The site on this GIY-YIG nuclease family protein from Planctomycetota posed a problem of charge and solvation. It was crowded with arginines, whose long, flexible side chains are costly to strip of water, and between them lay exposed backbone and only scattered nonpolar surface.

Target sequence: MPAYAYILRCHDGRYYYGSTNDLIRRLALHRAGQVRATKPRLPVELVWFEEFQTPDQARQKERSLKLGRTRRKTIELLIQRFPRDRLAPFA

Starting minibinder, 86 residues: SFEEEFNRKLKIPENVEGEDYEIVNDFFNDFLGSIQFEETSPEEIVKEVEEALKDLENSKIPEEIKKEIRKKLEEVLKEMKKLIAQ

Computed backbone of the complex, before any changes:
């Protein structure tokens, strides 16, 4: 079952890291203010995602992005290198 | 490392199946999504875990799974408060 790891850029300049089986549904929840972690930091912008074959793989990617060894510069490079045309369906 | 142990304790329980998996995954994402250990202070983590314990009680998560998650969150909270007190 496909799943996604994703990164949102929040209004305060900090990032949010998540995983989901349904990226469109989860983005709608964020945008509607239904997610406590991002509600006070709206608006949010999807800036990166990766599809995985299983939810566990997506969750593992999410956790790796949160580790202390994953520096902000590394996150910024992932975002910078991500093809912007892949974000258009989620705009 | 501490970050790896923290993440291991907050893994989705292996016995969570089907629709419960997505509900539990959304719960963890609702408070853990903003934590990046290089940028998030221990005090901020304690606050997020305390709020997560409140959210857990009002969640749609089945009670048996809630009990397991509550135990893990309380353990993390105790350890984090011990670290801050040093």
């Amino acid at each position: 079952m496909p799943a996604y790891a994703y990164i949102l850029r929040c209004h305060d300049g900090r990032y949010y890291y998540g995983s989901t089986n349904d990226l469109i549904r989860r983005l709608a929840l964020h945008r509607a203010g239904q997610v406590r972690a991002t509600k006070p930091r709206l608006p949010v912008e999807l800036v990166w995602f990766e599809e995985f074959q299983t939810p566990d793989q997506a969750r593992q990617k999410e956790r790796s992005l949160k580790l202390g060894r994953t520096r902000r510069k590394t996150i910024e490079l992932l975002i910078q290198r991500f093809p912007r045309d892949r974000l258009a369906p989620f705009a | 490392s501490f970050e790896e142990e923290f993440n291991r304790k907050l893994k989705i329980p292996e016995n969570v199946e089907g629709e419960d998996y997505e509900i539990v995954n959304d719960f963890f994402n609702d408070f853990l999504g903003s934590i990046q250990f290089e940028e998030t202070s221990p005090e901020e983590i304690v606050k997020e875990v305390e709020e997560a314990l409140k959210d857990l009680e009002n969640s749609k998560i089945p009670e048996e799974i809630k009990k397991e998650i509550r135990k893990k969150l309380e353990e993390v909270l105790k350890e984090m408060k011990k670290l801050i007190a040093q």

The binder's second helix and the following loop lay along the target strand from Y15 to T20. Its first helix faced target R63 and R69, and its third reached target R36. All structures and binding outcomes here were computational predictions, and none was measured. Each variant was made from, and compared with, the best design up to that point, called the parent sequence.

F31S came out behind in the prediction. Binder F31, on the second helix, had only grazed target R36, yet with serine there the complex could not be modelled reliably. So slight a contact hardly explained this, and the ring may instead have supported the binder's own fold.

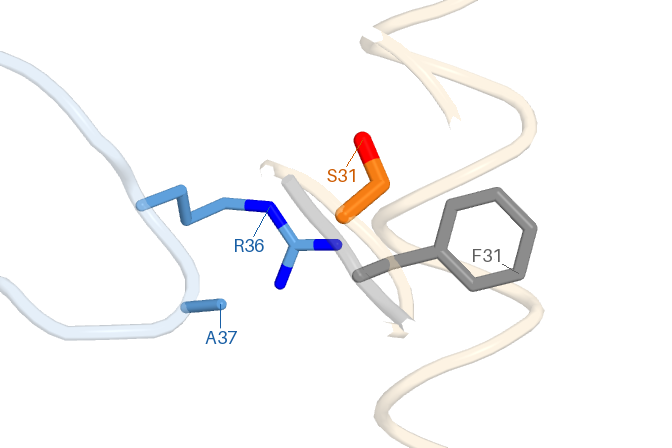
F31S is shown near target R36 and A37, with the old side chain gray, the new one orange and target residues blue. In every panel, a dashed line is a polar contact in that particular model; some don't hold up in repeat predictions, and the text doesn't count them.

N29D was computed to be strongly favorable and entered the parent sequence. Aspartate kept the hydrogen bonds to target Y16 and the S19 backbone and added a salt bridge to target R59. Gaining a charge without changing length probably let it engage strand and arginine together, outweighing repulsion from nearby target E62.

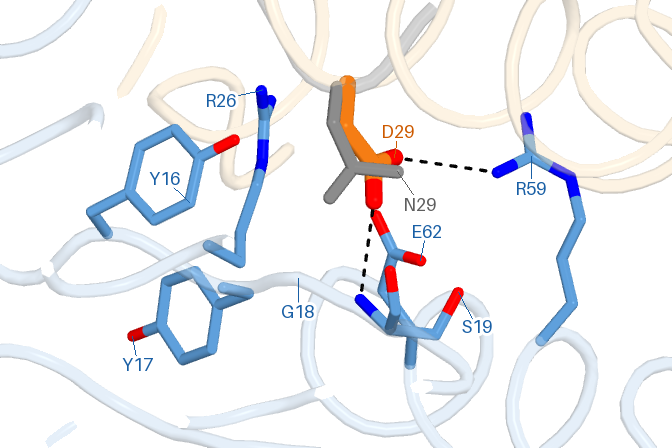
N29D is shown with target Y16, S19, R59 and E62.

D26E/Q36N fell far behind in the prediction. Glutamate at binder position 26 retained the salt bridges to target R25 and R26. In the loop, the shorter asparagine lost glutamine's hydrogen bonds to the target backbone at L65, K66, L67 and T70. That was the more visible change, but the effects of the two replacements could not be separated.

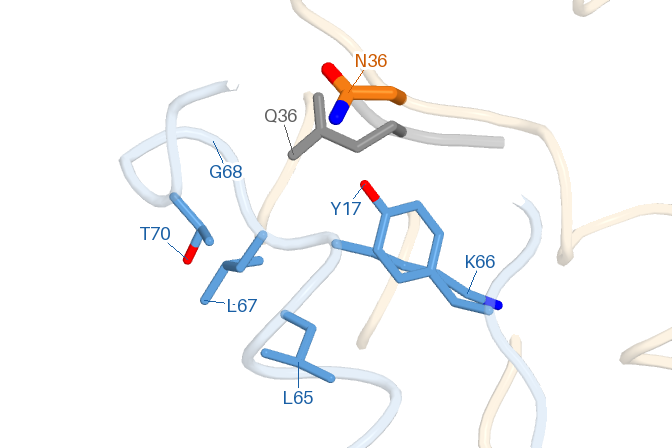
Q36N is shown with target Y17, L65, K66, L67 and T70.

N7E/F31Y/L32F/Q36N came out ahead in the prediction, and all four replacements were kept. Binder E7 formed a salt bridge with target R63, binder Y31 rested against target R36, and binder F32 preserved a backbone hydrogen bond to target K66. This time binder N36 hydrogen-bonded to target Y17. No single replacement could be credited, but Q36N was evidently tolerable in this company.

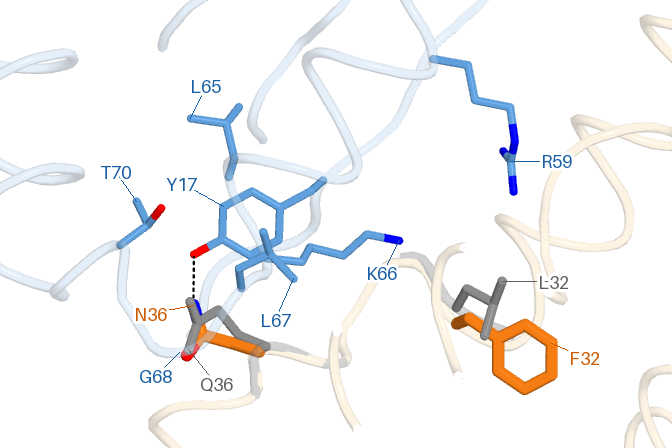
Q36N and L32F are shown with target Y17, R59, K66 and L67.

K9V/S34G was computed to be favorable and was carried forward. Binder position 9 had no lasting target contact with either side chain. Glycine gave up serine's hydrogen bonds to target A37 and R41, while binder F6 and E7 settled against target L67, and binder L10 against target R63. The benefit may have come from this reseating of the first helix.

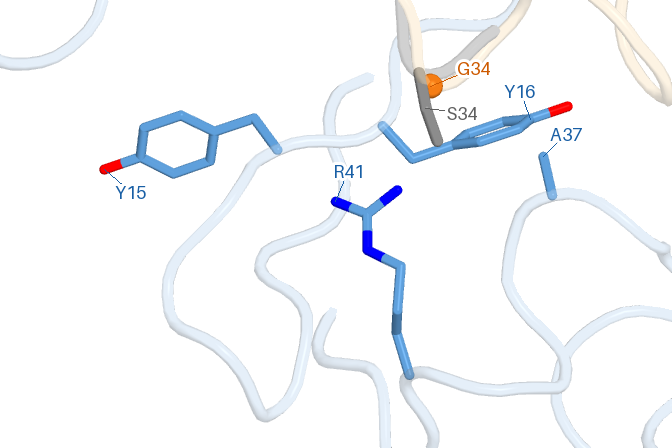
S34G is shown with target Y15, Y16, A37 and R41.

With D30L/F37Q, the prediction was strongly unfavorable, and no dependable binding arrangement emerged. Binder D30 had formed a salt bridge with target R26 and a backbone hydrogen bond with target A37, while binder F37 had covered target L67 and G68. Removing either the charge pair or the nonpolar cover could have been responsible.

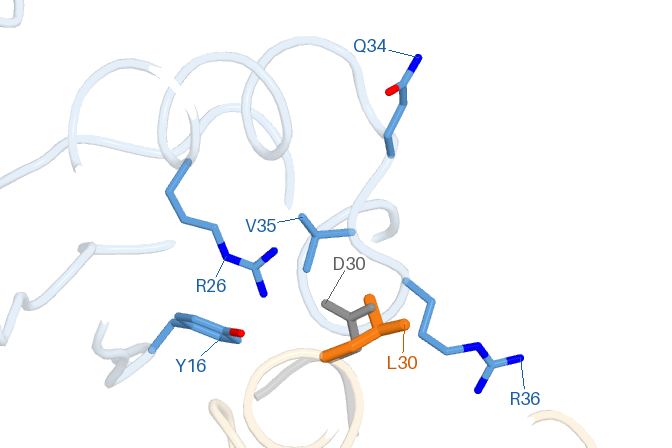
D30L is shown with target R26, V35 and R36.

Y21K/G34T was predicted to be level with the parent sequence and was not adopted. Lysine still leaned on target P55 and added a salt bridge to target D56, and threonine fitted against target Y16 and A37. These extra contacts brought no net gain, perhaps because they merely repaid their cost in lost hydration and flexibility.

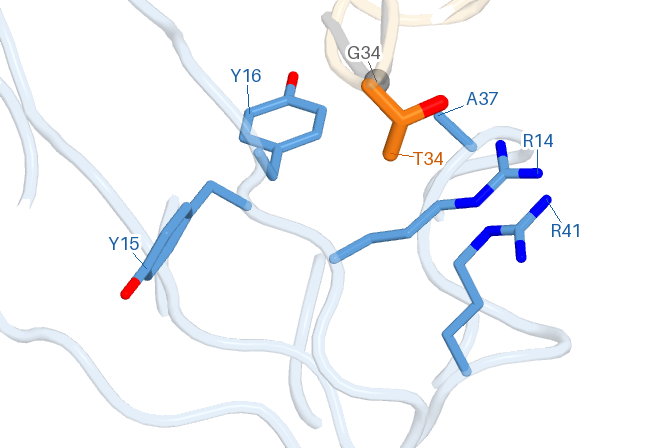
G34T is shown with target Y15, Y16, A37 and R41.

E22T/E39W came out behind in the prediction. Binder E22 had hydrogen-bonded to target T20 and N21 and paired with target R25, whereas the short threonine scarcely reached this patch. Tryptophan traded a salt bridge with target R72 for packing against that residue and target Y15. The new packing apparently could not make up for the lost polar contacts.

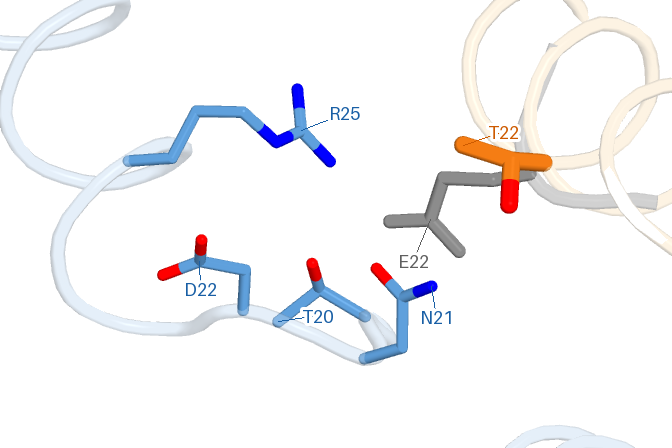
E22T is shown with target T20, N21 and R25.

G33M/E51Q was computed to be highly unfavorable. Binder G33 had made a backbone-to-backbone hydrogen bond with target Y17, which methionine lost as it lay against target K66. On the third helix, glutamine largely let go of target R36. A side chain at position 33 plausibly held the loop off the strand, although this variant did not isolate that effect.

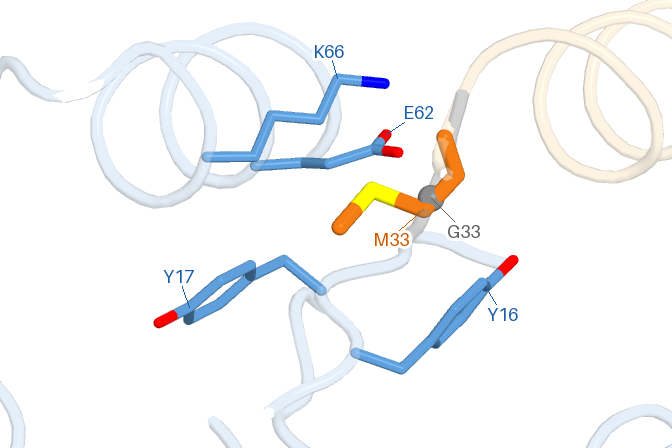
G33M is shown with target Y16, Y17 and K66.

The prediction put E22K/D29E/F37E/E38D far behind. Binder K22 brought a positive charge beside target R25, and binder E29, though still acidic, lost the salt bridges that aspartate had made with target R59 and K66. In the loop, binder E37 no longer covered target G68, and the shorter D38 lost its pairing with target R71. Side-chain reach seemed to matter as well as charge, but the damage could not be apportioned.

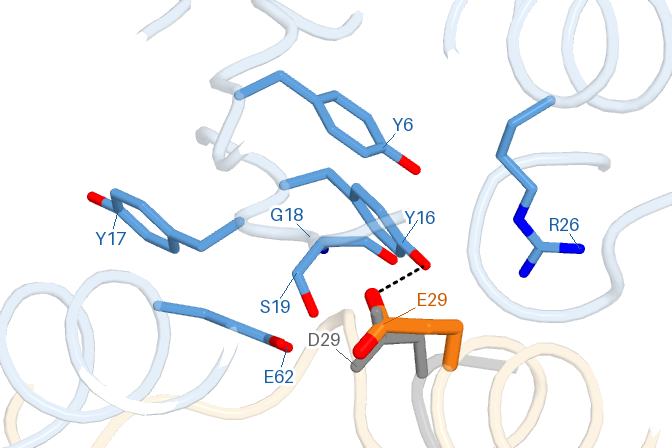
D29E is shown with target Y16, G18, S19 and E62.

E3R/L10Y/D26L/F28L was computed to be unfavorable. Tyrosine spread across the target helix and hydrogen-bonded to its E62 and K66, and binder L28 met target R59. However, binder L26 could not keep the salt bridges to target R25 and R26, and binder R3 lost a hydrogen bond to the target G68 backbone. Giving up two acids on so basic a surface probably outweighed the gains.

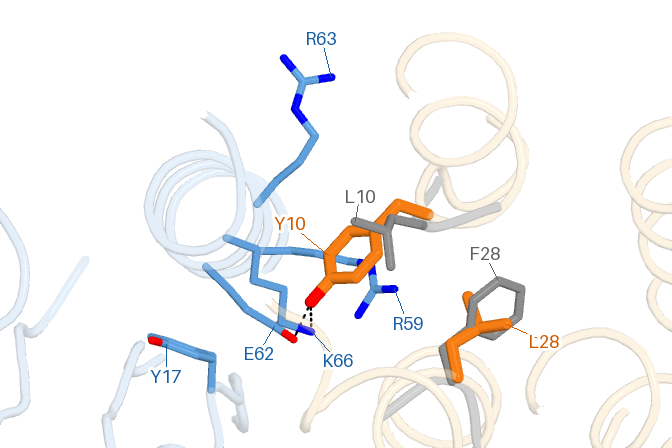
L10Y and F28L are shown with target R59, E62, R63 and K66.

E7A/Y31L left the prediction essentially unchanged, and the parent sequence stood. Alanine still touched target L67 and made a backbone hydrogen bond to target R63, while leucine took over tyrosine's contact with target R36. Taken with F31S, this suggested that binder position 31 needed nonpolar bulk but not necessarily a ring.

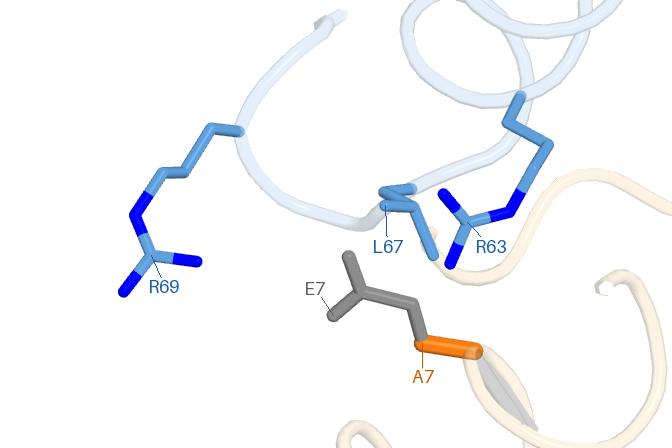
E7A is shown with target R63, L67 and R69.

K11A/I12T/E22Q/E39D trailed the parent sequence in the prediction. The first two replacements loosened the binder's packing against target R63 and R59, while binder D39 kept the salt bridge to target R72. Glutamine at binder position 22 retained only the hydrogen bond to the target N21 backbone. Since it matches glutamate in size, the missing charge was a plausible contributor.

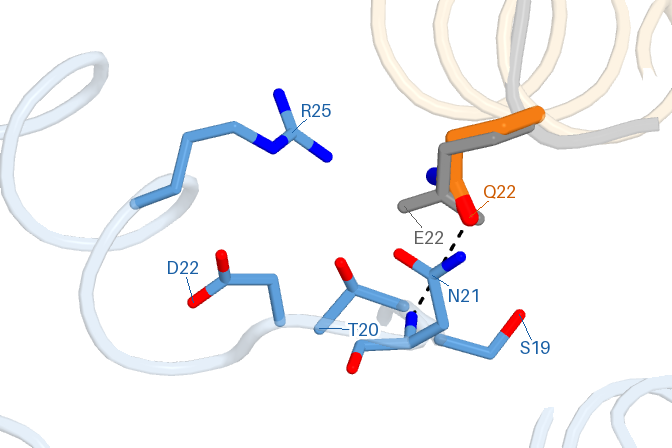
E22Q is shown with target T20, N21 and R25.

N25K/D30W came out far behind in the prediction, and the binder could not be placed with confidence. Binder N25 had linked target S19 and R59 through hydrogen bonds, and lysine would put a positive charge beside that arginine. Tryptophan removed the acid facing target R26 and added considerable bulk. Either might have displaced the second helix.

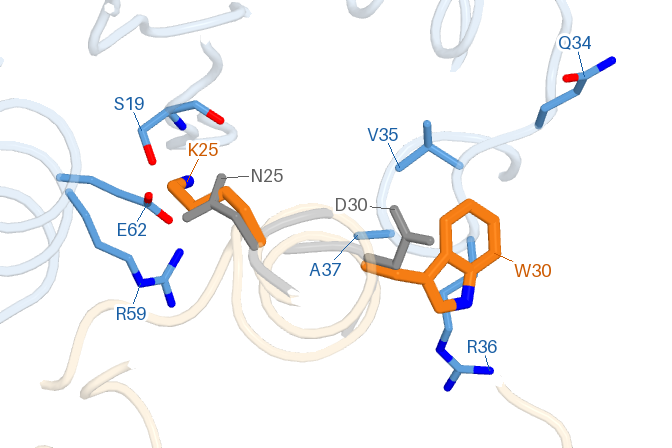
D30W and N25K are laid onto the parent's pose, near target S19, R36, A37 and R59.

For F6E/E22I, the computed outcome was unfavorable. Glutamate at binder position 6 abandoned the contact that phenylalanine had made with target L67, a nonpolar side chain with little to offer a charge. Isoleucine touched target N21 but could not reproduce the polar bonds to target T20 and R25. Both replacements appeared chemically mismatched to their surroundings.

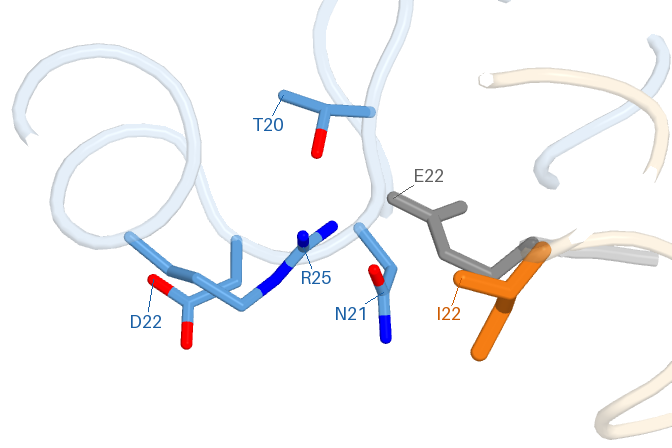
E22I is shown with target T20, N21 and R25.

F6D/L10K/D30Q/E39A was computed to be strongly unfavorable and yielded no trustworthy complex. It replaced the nonpolar side chains lying against target L67, R63 and K66, and neutralized the acids paired with target R26 and R72. As in the earlier variants lacking binder D30, a defined placement was lost, which pointed to that aspartate without isolating it.

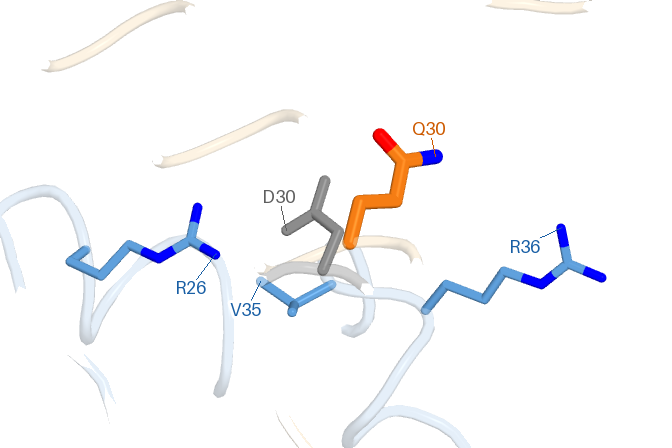
D30Q is shown with target R26, V35 and R36.

E38Y came out about even in the prediction and was not kept. Tyrosine surrendered the salt bridge to target R71, but hydrogen-bonded to target Y17 and lay against target T70 and R72. At this loop position, a large polar aromatic apparently compensated for the missing charge.

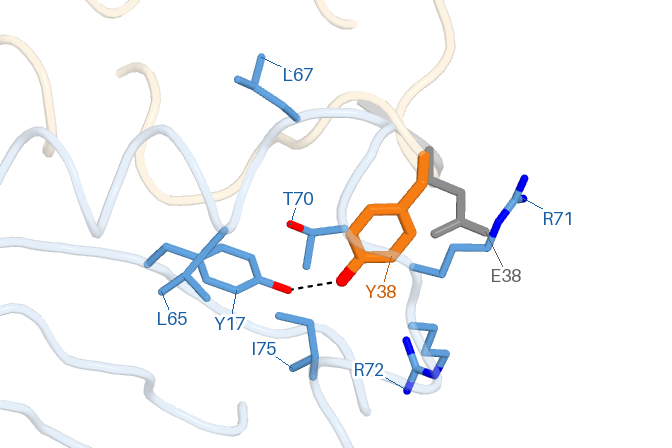
E38Y is shown with target Y17, T70, R71 and R72.

E22W/F32D fell behind in the prediction. Tryptophan covered target A3, S19, T20, N21 and P55 but lost glutamate's polar bonds, and binder D26 also lost its pairing with target R25. Binder D32 gained salt bridges to target R59 and K66, though close to the like charge of target E62. The added contacts seemingly did not offset the lost bonds, the repulsion or the removal of the phenyl ring.

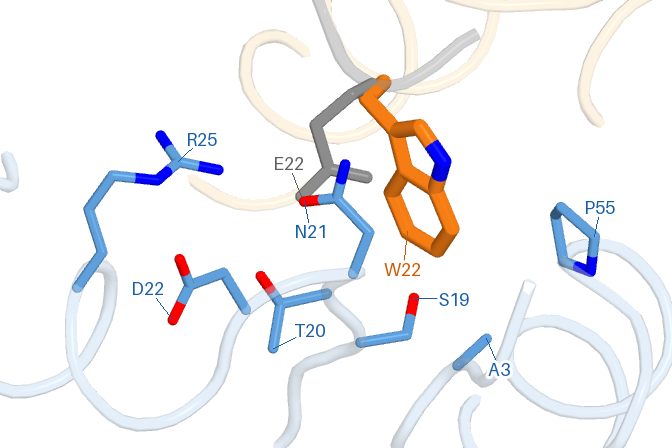
E22W is shown with target A3, T20, N21, R25 and P55.

G33E was computed to be highly unfavorable, leaving no reliable model of the complex. This single replacement isolated the binder glycine whose backbone had bonded to target Y17. Together with the methionine variant, it suggested that the loop needed either glycine's small size or its unusual backbone freedom to approach the strand.

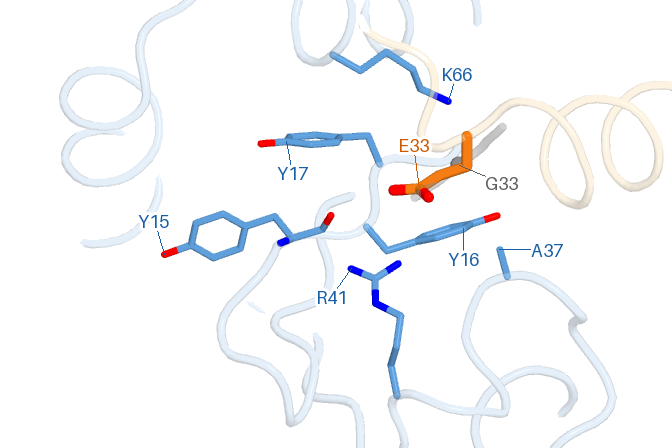
G33E is shown with target Y16, Y17, R41 and K66.

The best design overall carried N7E/K9V/N29D/F31Y/L32F/S34G/Q36N. It came out far ahead of the start in the prediction, with a confidently modelled interface.

Final sequence: SFEEEFERVLKIPENVEGEDYEIVNDFFDDYFGGINFEETSPEEIVKEVEEALKDLENSKIPEEIKKEIRKKLEEVLKEMKKLIAQ

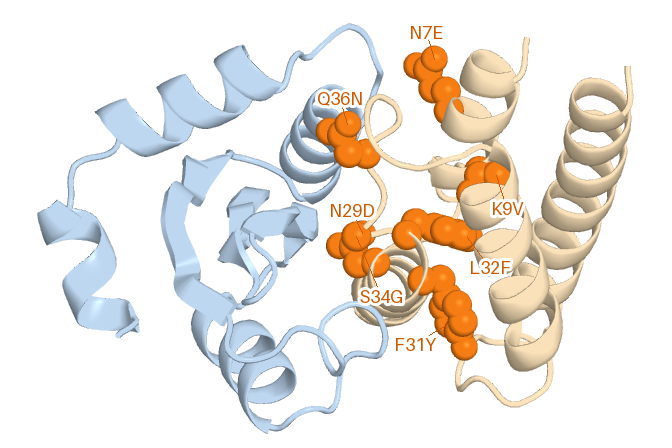
The final complex is shown with the target pale blue, the binder pale orange and side chains that differ from the start as orange spheres.

The predictions favored a binder with an acidic second helix whose side chains had the reach to meet particular partners. The clearest case was aspartate at binder position 29, joining the target strand to target R59 and K66. Binder E22 served target T20, N21 and R25, binder D26 and D30 engaged target R26, and the neutral binder N25 linked target S19 and R59, although these four were only ever replaced alongside other residues. The predictions also favored glycine at binder position 33, against target Y17, and a bulky, largely nonpolar residue at 31. Less directly, they supported nonpolar side chains at binder positions 6, 10 and 37, over target R63, K66 and L67.

Binder positions 7, 21, 34 and 38 allowed some variety. The changes to avoid, by these predictions, were a side chain at 33, a small polar residue at 31, loss of the second helix's acids, and lysine at 22 or 25 beside the target's arginines. Broader packing did not rescue any variant that gave up one of those acids.